The target is a 2Fe-2S ferredoxin-type domain-containing protein from Actinomycetes.

Target sequence: MPRFRLRRPEPAPAASSEGRFEVELRRSGRTVAVPPGVTVLDAIRARGVEIESMCRSGICGSCQTRVLAGRVEHRDGFLTEEERERFMTPCVSRAPAGERIVLDL

Starting minibinder sequence: MSATIKRLMLRELRKVAQMPPRRVRVIAGHDPDEAFTELSPRDRALMKLIMADLRRLVDDEGLSDAEFERRNRAITEKNERRVRAAQ

Co-folded model of the target and the binder:
């Protein structure tokens, strides 16, 4: 057996990351659905809530937003591990399918 | 340049100044016209100057860790002055 620990299927984090989830905007009092193929940033902006951003590629932290609750799948290349405990980048990061995250927006 | 964008750029520069070469290389490898589409053309031109400095820094592969840190800080201070002076 050339790969000692590969007899079970790998977890499918990419599949869960591509699913639909919900974002509660605590200050606005709105809940926004985020379907596959739509960024959190665009879903939030579609509801008229402003987020400032310099990039849309996760290489900067300009869109970073405080996370009050829920689990985030971080896809940025900028935030430190410590910052990811409290913040996410809506331009590229998501949540697992069926998750509900709460943002300070 | 709006006060908000200026503040964001200064915050980003401070984070980059503390990054090791490998992380700076990842950032500097992006095309600013593709990566910073939310900036106005004028503000993006400033970002292009910043990223060009970072690319020159990481292209010098012979630097010790201490020399890299010194030059990264010097580049950051120069770019902070550019951002503060931008109108």
């Amino acid at each position: 057996m050339p790969r000692f620990r590969l007899r079970r299927p790998e977890p499918a984090p990419a599949a869960s990351s591509e699913g639909r989830f919900e974002v509660e905007l605590r200050r606005s009092g709105r809940t926004v659905a985020v379907p596959p193929g739509v960024t959190v940033l665009d879903a939030i902006r579609a509801r008229g809530v402003e987020i400032e951003s310099m990039c849309r590629s996760g290489i900067c932290g300009s869109c970073q937003t405080r996370v009050l609750a829920g689990r985030v799948e971080h896809r940025d290349g900028f935030l430190t591990e410590e910052e990811r405990e409290r913040f996410m980048t809506p331009c590229v990061s998501r949540a697992p399918a069926g998750e509900r995250i709460v943002l300070d927006l | 340049m709006s006060a908000t964008i200026k503040r964001l750029m200064l915050r980003e520069l401070r984070k980059v100044a503390q990054m090791p070469p490998r992380r700076v290389r990842v950032i500097a490898g992006h095309d600013p016209d593709e990566a910073f589409t939310e900036l106005s053309p004028r503000d993006r031109a400033l970002m292009k100057l910043i990223m060009a400095d970072l690319r020159r820094l990481v292209d010098d592969e012979g630097l010790s860790d201490a020399e890299f840190e010194r030059r990264n800080r010097a580049i950051t201070e120069k770019n902070e002055r550019r951002v503060r002076a931008a109108q």

Every structure and binding effect described here is a computational prediction, not a measurement.

The first variant, T4D+F36Q+T37V, ranks lower than the starting design. Binder F36 is a loop residue whose ring lies against target M54, C55, I59 and C60, and polar glutamine probably suits that nonpolar patch poorly. Binder T4 touches target E52, where aspartate would bring like charges together, while T37 only grazes the target. The variant has no reliable predicted pose, so its own contacts are unknown.

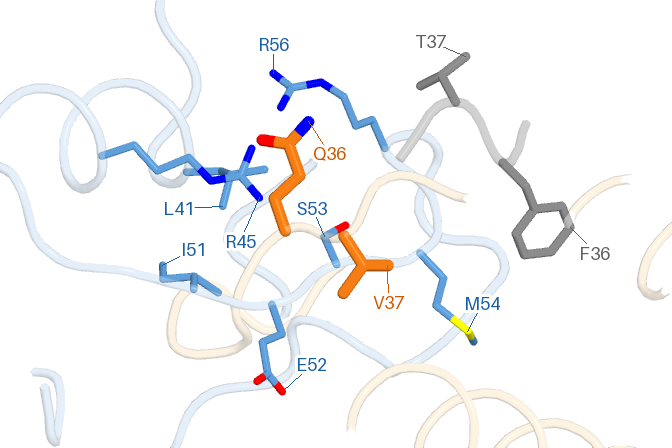
F36Q and T37V overlaid on the earlier pose near target S53, M54 and R56, with old side chains gray, new ones orange and target residues blue. In every panel, a dashed line is a polar contact in that particular model; a bond that most other predictions lack is treated as absent in the text.

R11S+T37Q+E38D is predicted to bind worse, and its placement is uncertain. In the starting design, binder E38 forms salt bridges with target R45 and R56 and a backbone hydrogen bond with M54. Aspartate keeps the charge but may lack the reach. Serine likewise seems too short to replace binder R11, which hydrogen bonds to the target G61 backbone.

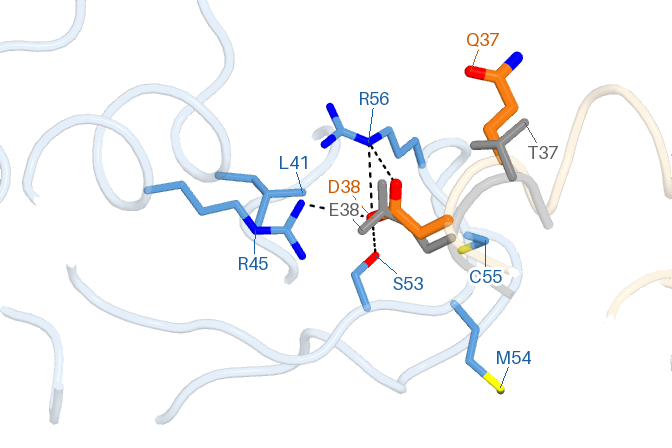
E38D and T37Q with target R45, M54 and R56.

E12R+H30T+L39F ranks far lower. Binder E12, in the first helix, rests on target C60, G61 and F78 and hydrogen bonds to the G61 and S62 backbone. A long, positive arginine may fit badly there. The other mutations alter loop contacts, binder H30 with target I59 and binder L39 with target M54, and no dependable pose separates the effects.

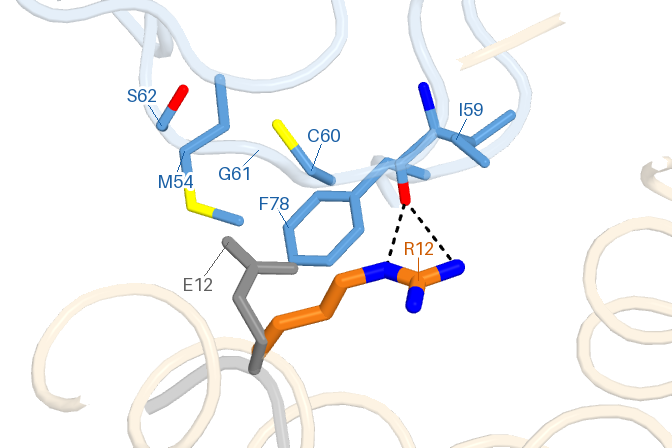
E12R with target C60, G61, S62 and F78.

With T4S+I27V+L39Y, predicted binding is much worse and the docking is unresolved. Two mutations each trim a carbon, from binder T4 beside target E52 and binder I27 beside target F78. The third replaces leucine with a bulkier ring, which could crowd target M54.

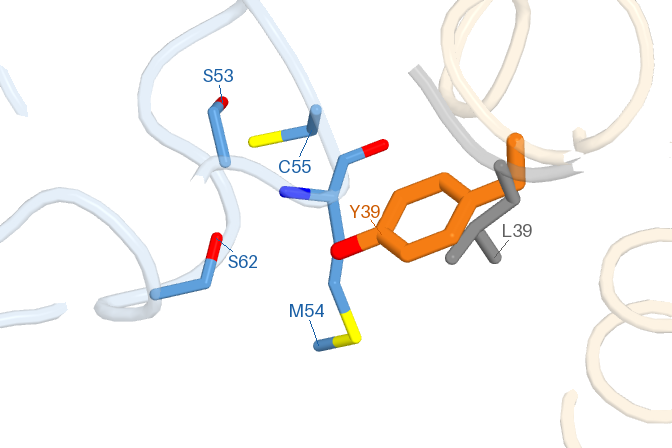
L39Y overlaid on the earlier pose near target S53 and M54.

R23S+A35H+F36V falls far lower in the ranking, with no trustworthy pose. Binder R23, in the second helix, hydrogen bonds to the target F78 backbone, probably beyond serine's reach. Valine stays nonpolar but offers less surface than binder F36, and histidine enlarges A35, which only brushes the target loop around S57.

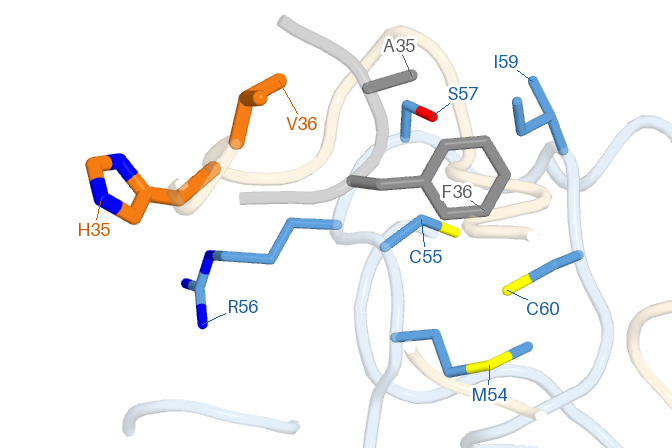
F36V and A35H overlaid on the earlier pose near target M54, S57 and I59.

K15T+A35L+E38K is predicted to bind far worse and cannot be placed with confidence. Binder K15 normally lies on target F78, hydrogen bonds to Q64 and pairs with E83, a salt bridge threonine cannot make. Lysine at binder position 38 would face two target arginines, likely turning attraction into repulsion. The part played by leucine at 35 is unclear.

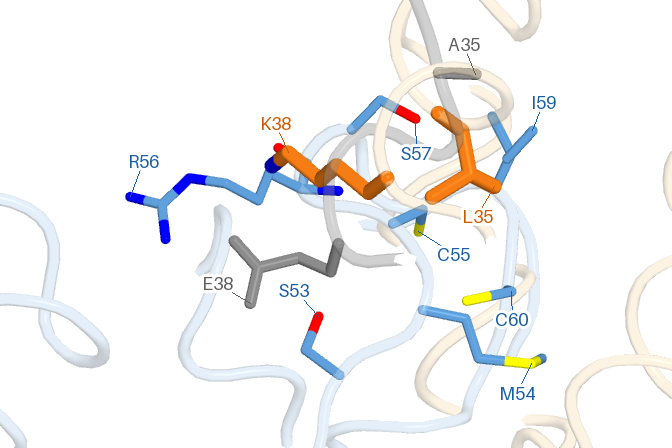
E38K and A35L overlaid on the earlier pose near target R56, S57 and I59.

L8A+M19S+A35F ranks much lower, and its binding mode is unclear. Binder L8 covers target M54 and S62, and binder M19 leans on target F78. Shortening both probably gives up nonpolar contact on two sides of the site, while a large ring arrives at binder position 35.

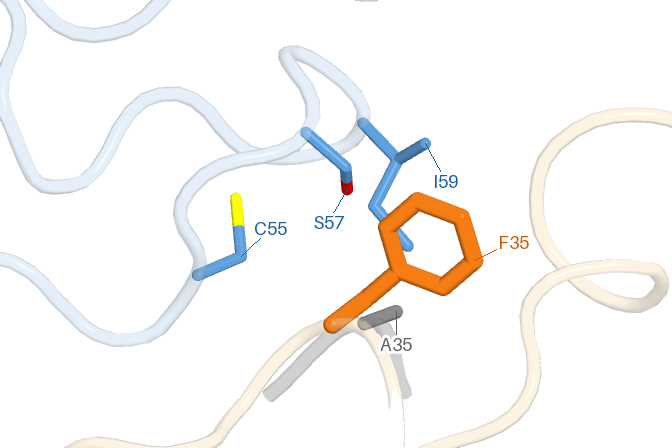
A35F overlaid on the earlier pose near target C55, S57 and I59.

Predicted binding is far worse for M9P+F36L+L39F, which finds no convincing pose. All three original binder side chains touch target M54, so the mutations reshape the pocket around it. Proline also lacks the backbone NH needed within a helix and may distort the first one.

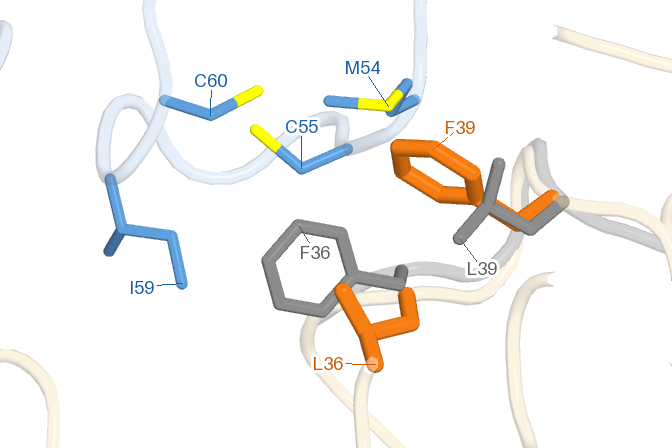
F36L and L39F overlaid on the earlier pose near target M54, I59 and C60.

K15N+R23Q+L39K ranks far lower, with an uncertain position on the target. Asparagine removes the binder charge that pairs with target E83, and glutamine shortens the hydrogen bond donor reaching the target F78 backbone. Lysine places a charge beside nonpolar target M54, a plausible further cost.

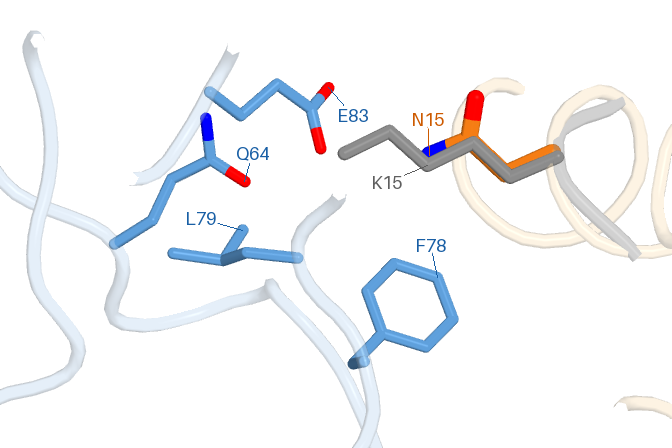
K15N overlaid on the earlier pose near target Q64, F78 and E83.

R23L+H30V+E38A is predicted to bind much worse, and no pose is well supported. Leucine cannot supply the side-chain hydrogen bond of binder R23, and alanine cannot pair with target R45 or R56. These polar losses may explain the drop, though valine also alters the contact with target I59.

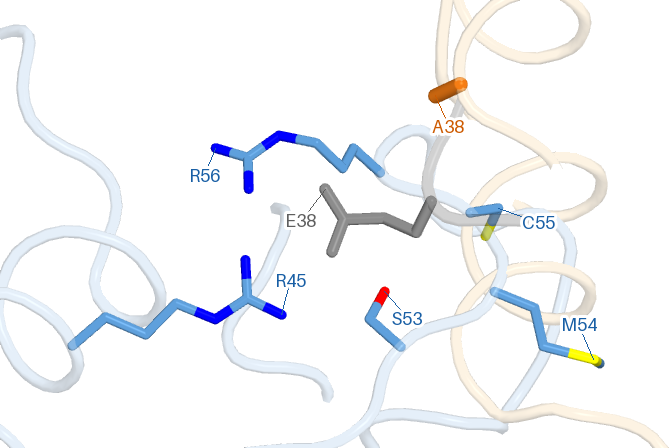
E38A overlaid on the earlier pose near target R45 and R56.

L8I+V16A+L39F ranks far lower and lacks a credible docking. Everything stays nonpolar, and binder V16 scarcely meets target F78. Shape is a possible cause, since isoleucine branches closer to the backbone and phenylalanine adds bulk, both beside target M54. The starting design remains the best design so far.

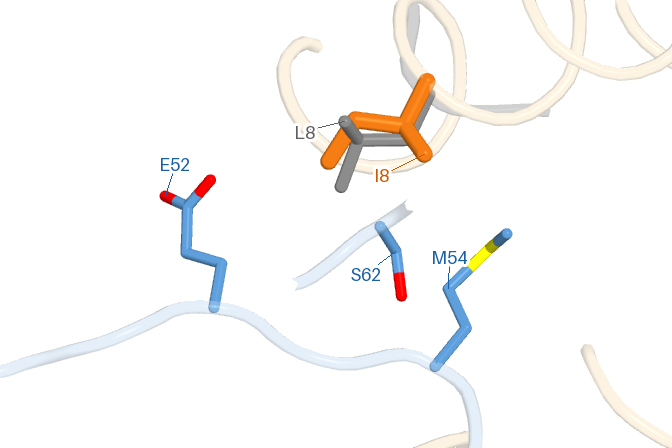
L8I overlaid on the earlier pose near target E52, M54 and S62.

I5M+E12Y+A35I is predicted to bind better. Binder Y12 gives up the glutamate's hydrogen bonds and lies against target M54, C60 and F78, suggesting that an aromatic ring suits this largely nonpolar spot. Binder I35 makes firm contact with target I59, M5 keeps the contact with target M54, and R11 gains a hydrogen bond to the target S62 backbone. No single mutation can be credited, and all three carry forward in the new best design so far.

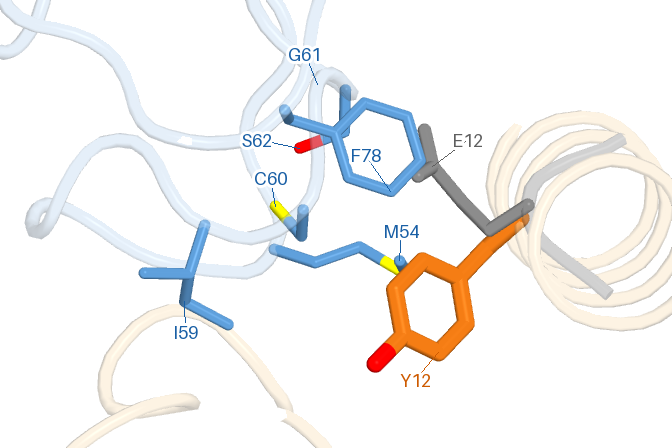
E12Y with target M54, C60 and F78.

Built on that design, Y12F+I35S+R55K ranks far higher. Binder F12 keeps the ring against target C60 and F78, though no longer M54, and shedding the hydroxyl may avoid burying a polar group. Binder S35 trades contact with target I59 for a hydrogen bond to target S57, while binder I27 now reaches I59. Position 55, in the binder's third helix, has no lasting target contact with either side chain. Binder T4 loses touch with target E52, and R23 loses a hydrogen bond to the target G77 backbone. The gain belongs to the three mutations together, and this becomes the best design so far.

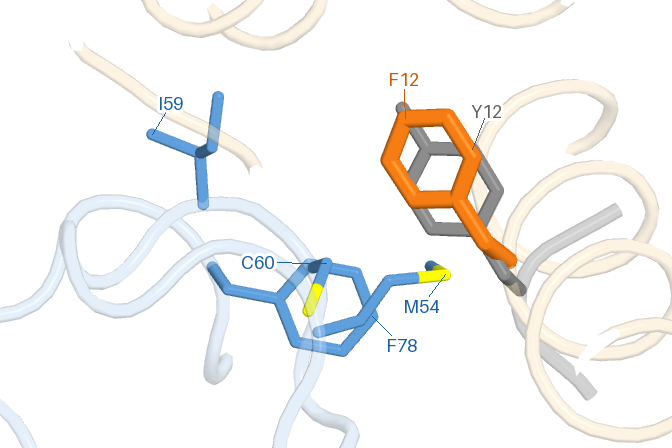
Y12F with target I59, C60 and F78.

R7N+V26Q+L39F is predicted to bind far worse than that design. Asparagine loses the salt bridge between binder R7 and target E52, while position 26 only skims target G77 before and after. Binder F39 still touches target M54, and M5 regains contact with it, but binder F36 loses target C60, and E38 loses both target S53 and its backbone hydrogen bond to M54. The larger ring may push the binder loop out of place.

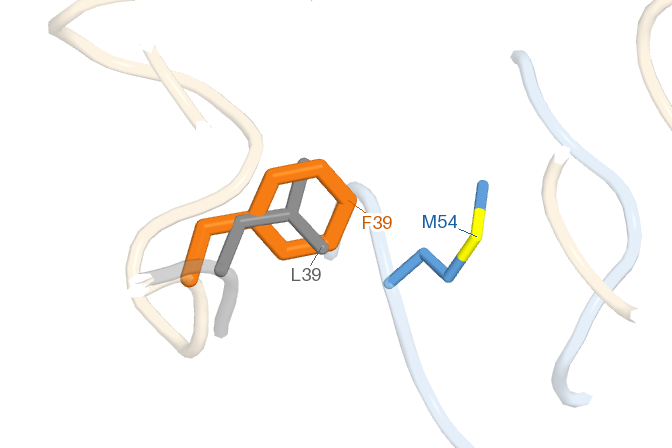
L39F with target M54.

R11Y+M19L+F36V ranks much lower, without a reliable pose. Tyrosine is unlikely to reproduce the hydrogen bonds from binder R11 to target Q64 and the G61 backbone. Leucine reshapes the contact with target F78, and valine again removes the broad ring at binder position 36.

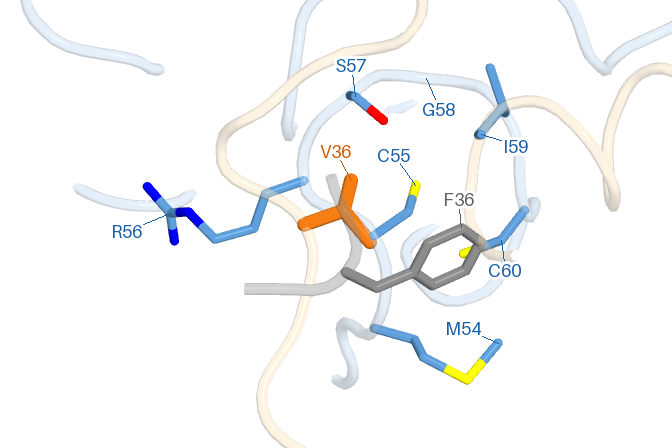
F36V overlaid on the earlier pose near target M54, C55, I59 and C60.

For R11K+F12Y+M47F, predicted binding is far worse and the placement is doubtful. Lysine keeps the charge of binder R11 but lacks its branched hydrogen-bonding tip, and binder F47 brings another ring toward target M54. Tyrosine at 12 appeared in an earlier improvement, so it is not disqualifying in itself.

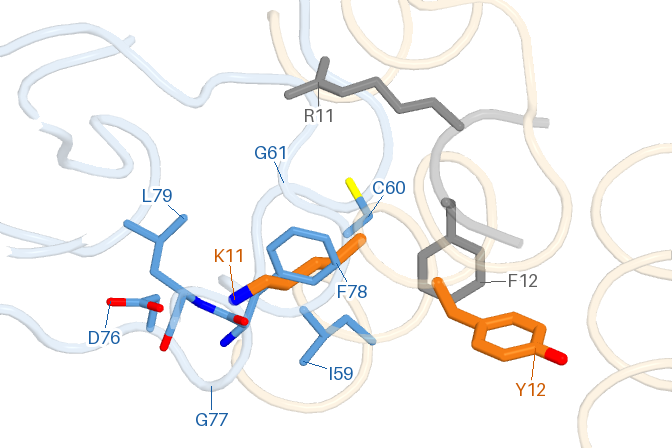
R11K and F12Y overlaid on the earlier pose near target C60, G61 and F78.

The best design overall carries I5M+E12F+A35S+R55K relative to the start, ranks far higher and has a confidently predicted interface.

Final sequence: MSATMKRLMLRFLRKVAQMPPRRVRVIAGHDPDESFTELSPRDRALMKLIMADLKRLVDDEGLSDAEFERRNRAITEKNERRVRAAQ

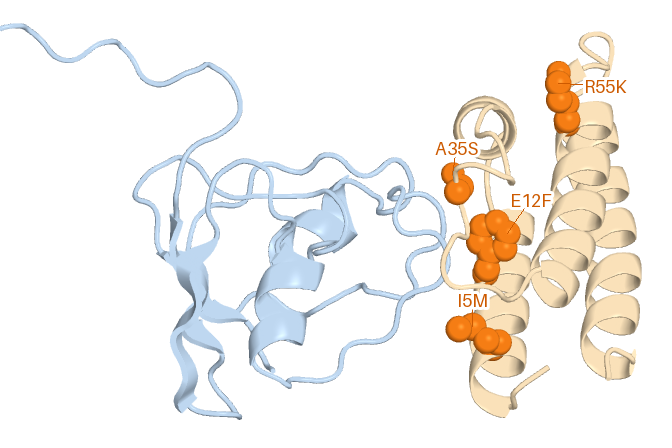
The final complex, with the target pale blue, the binder pale orange and side chains that differ from the start as orange spheres.

The predictions favor a nonpolar core with well-placed polar contacts around it, although mutations always come in groups, so single-position preferences are inferences. Target M54 is enclosed by binder L8, M9, F36, L39 and M47. Aromatic rings suit binder position 12, against target C60 and F78, and position 36, which also covers target C55 and I59. Binder M19 adds contact with target F78, and I27 and H30 with target I59.

Among the binder's polar residues, the predictions favor a full-length glutamate at 38 for target R45 and R56, and positive side chains at 7 and 15 for target E52 and E83. Arginines at 11 and 23 reach the target backbone at G61 and F78, and serine at 35 can hydrogen bond to target S57. They argue against a ring or a charge at binder position 39, a smaller side chain at 36, and shortening or removing the charged side chains that tie down the edges of the site.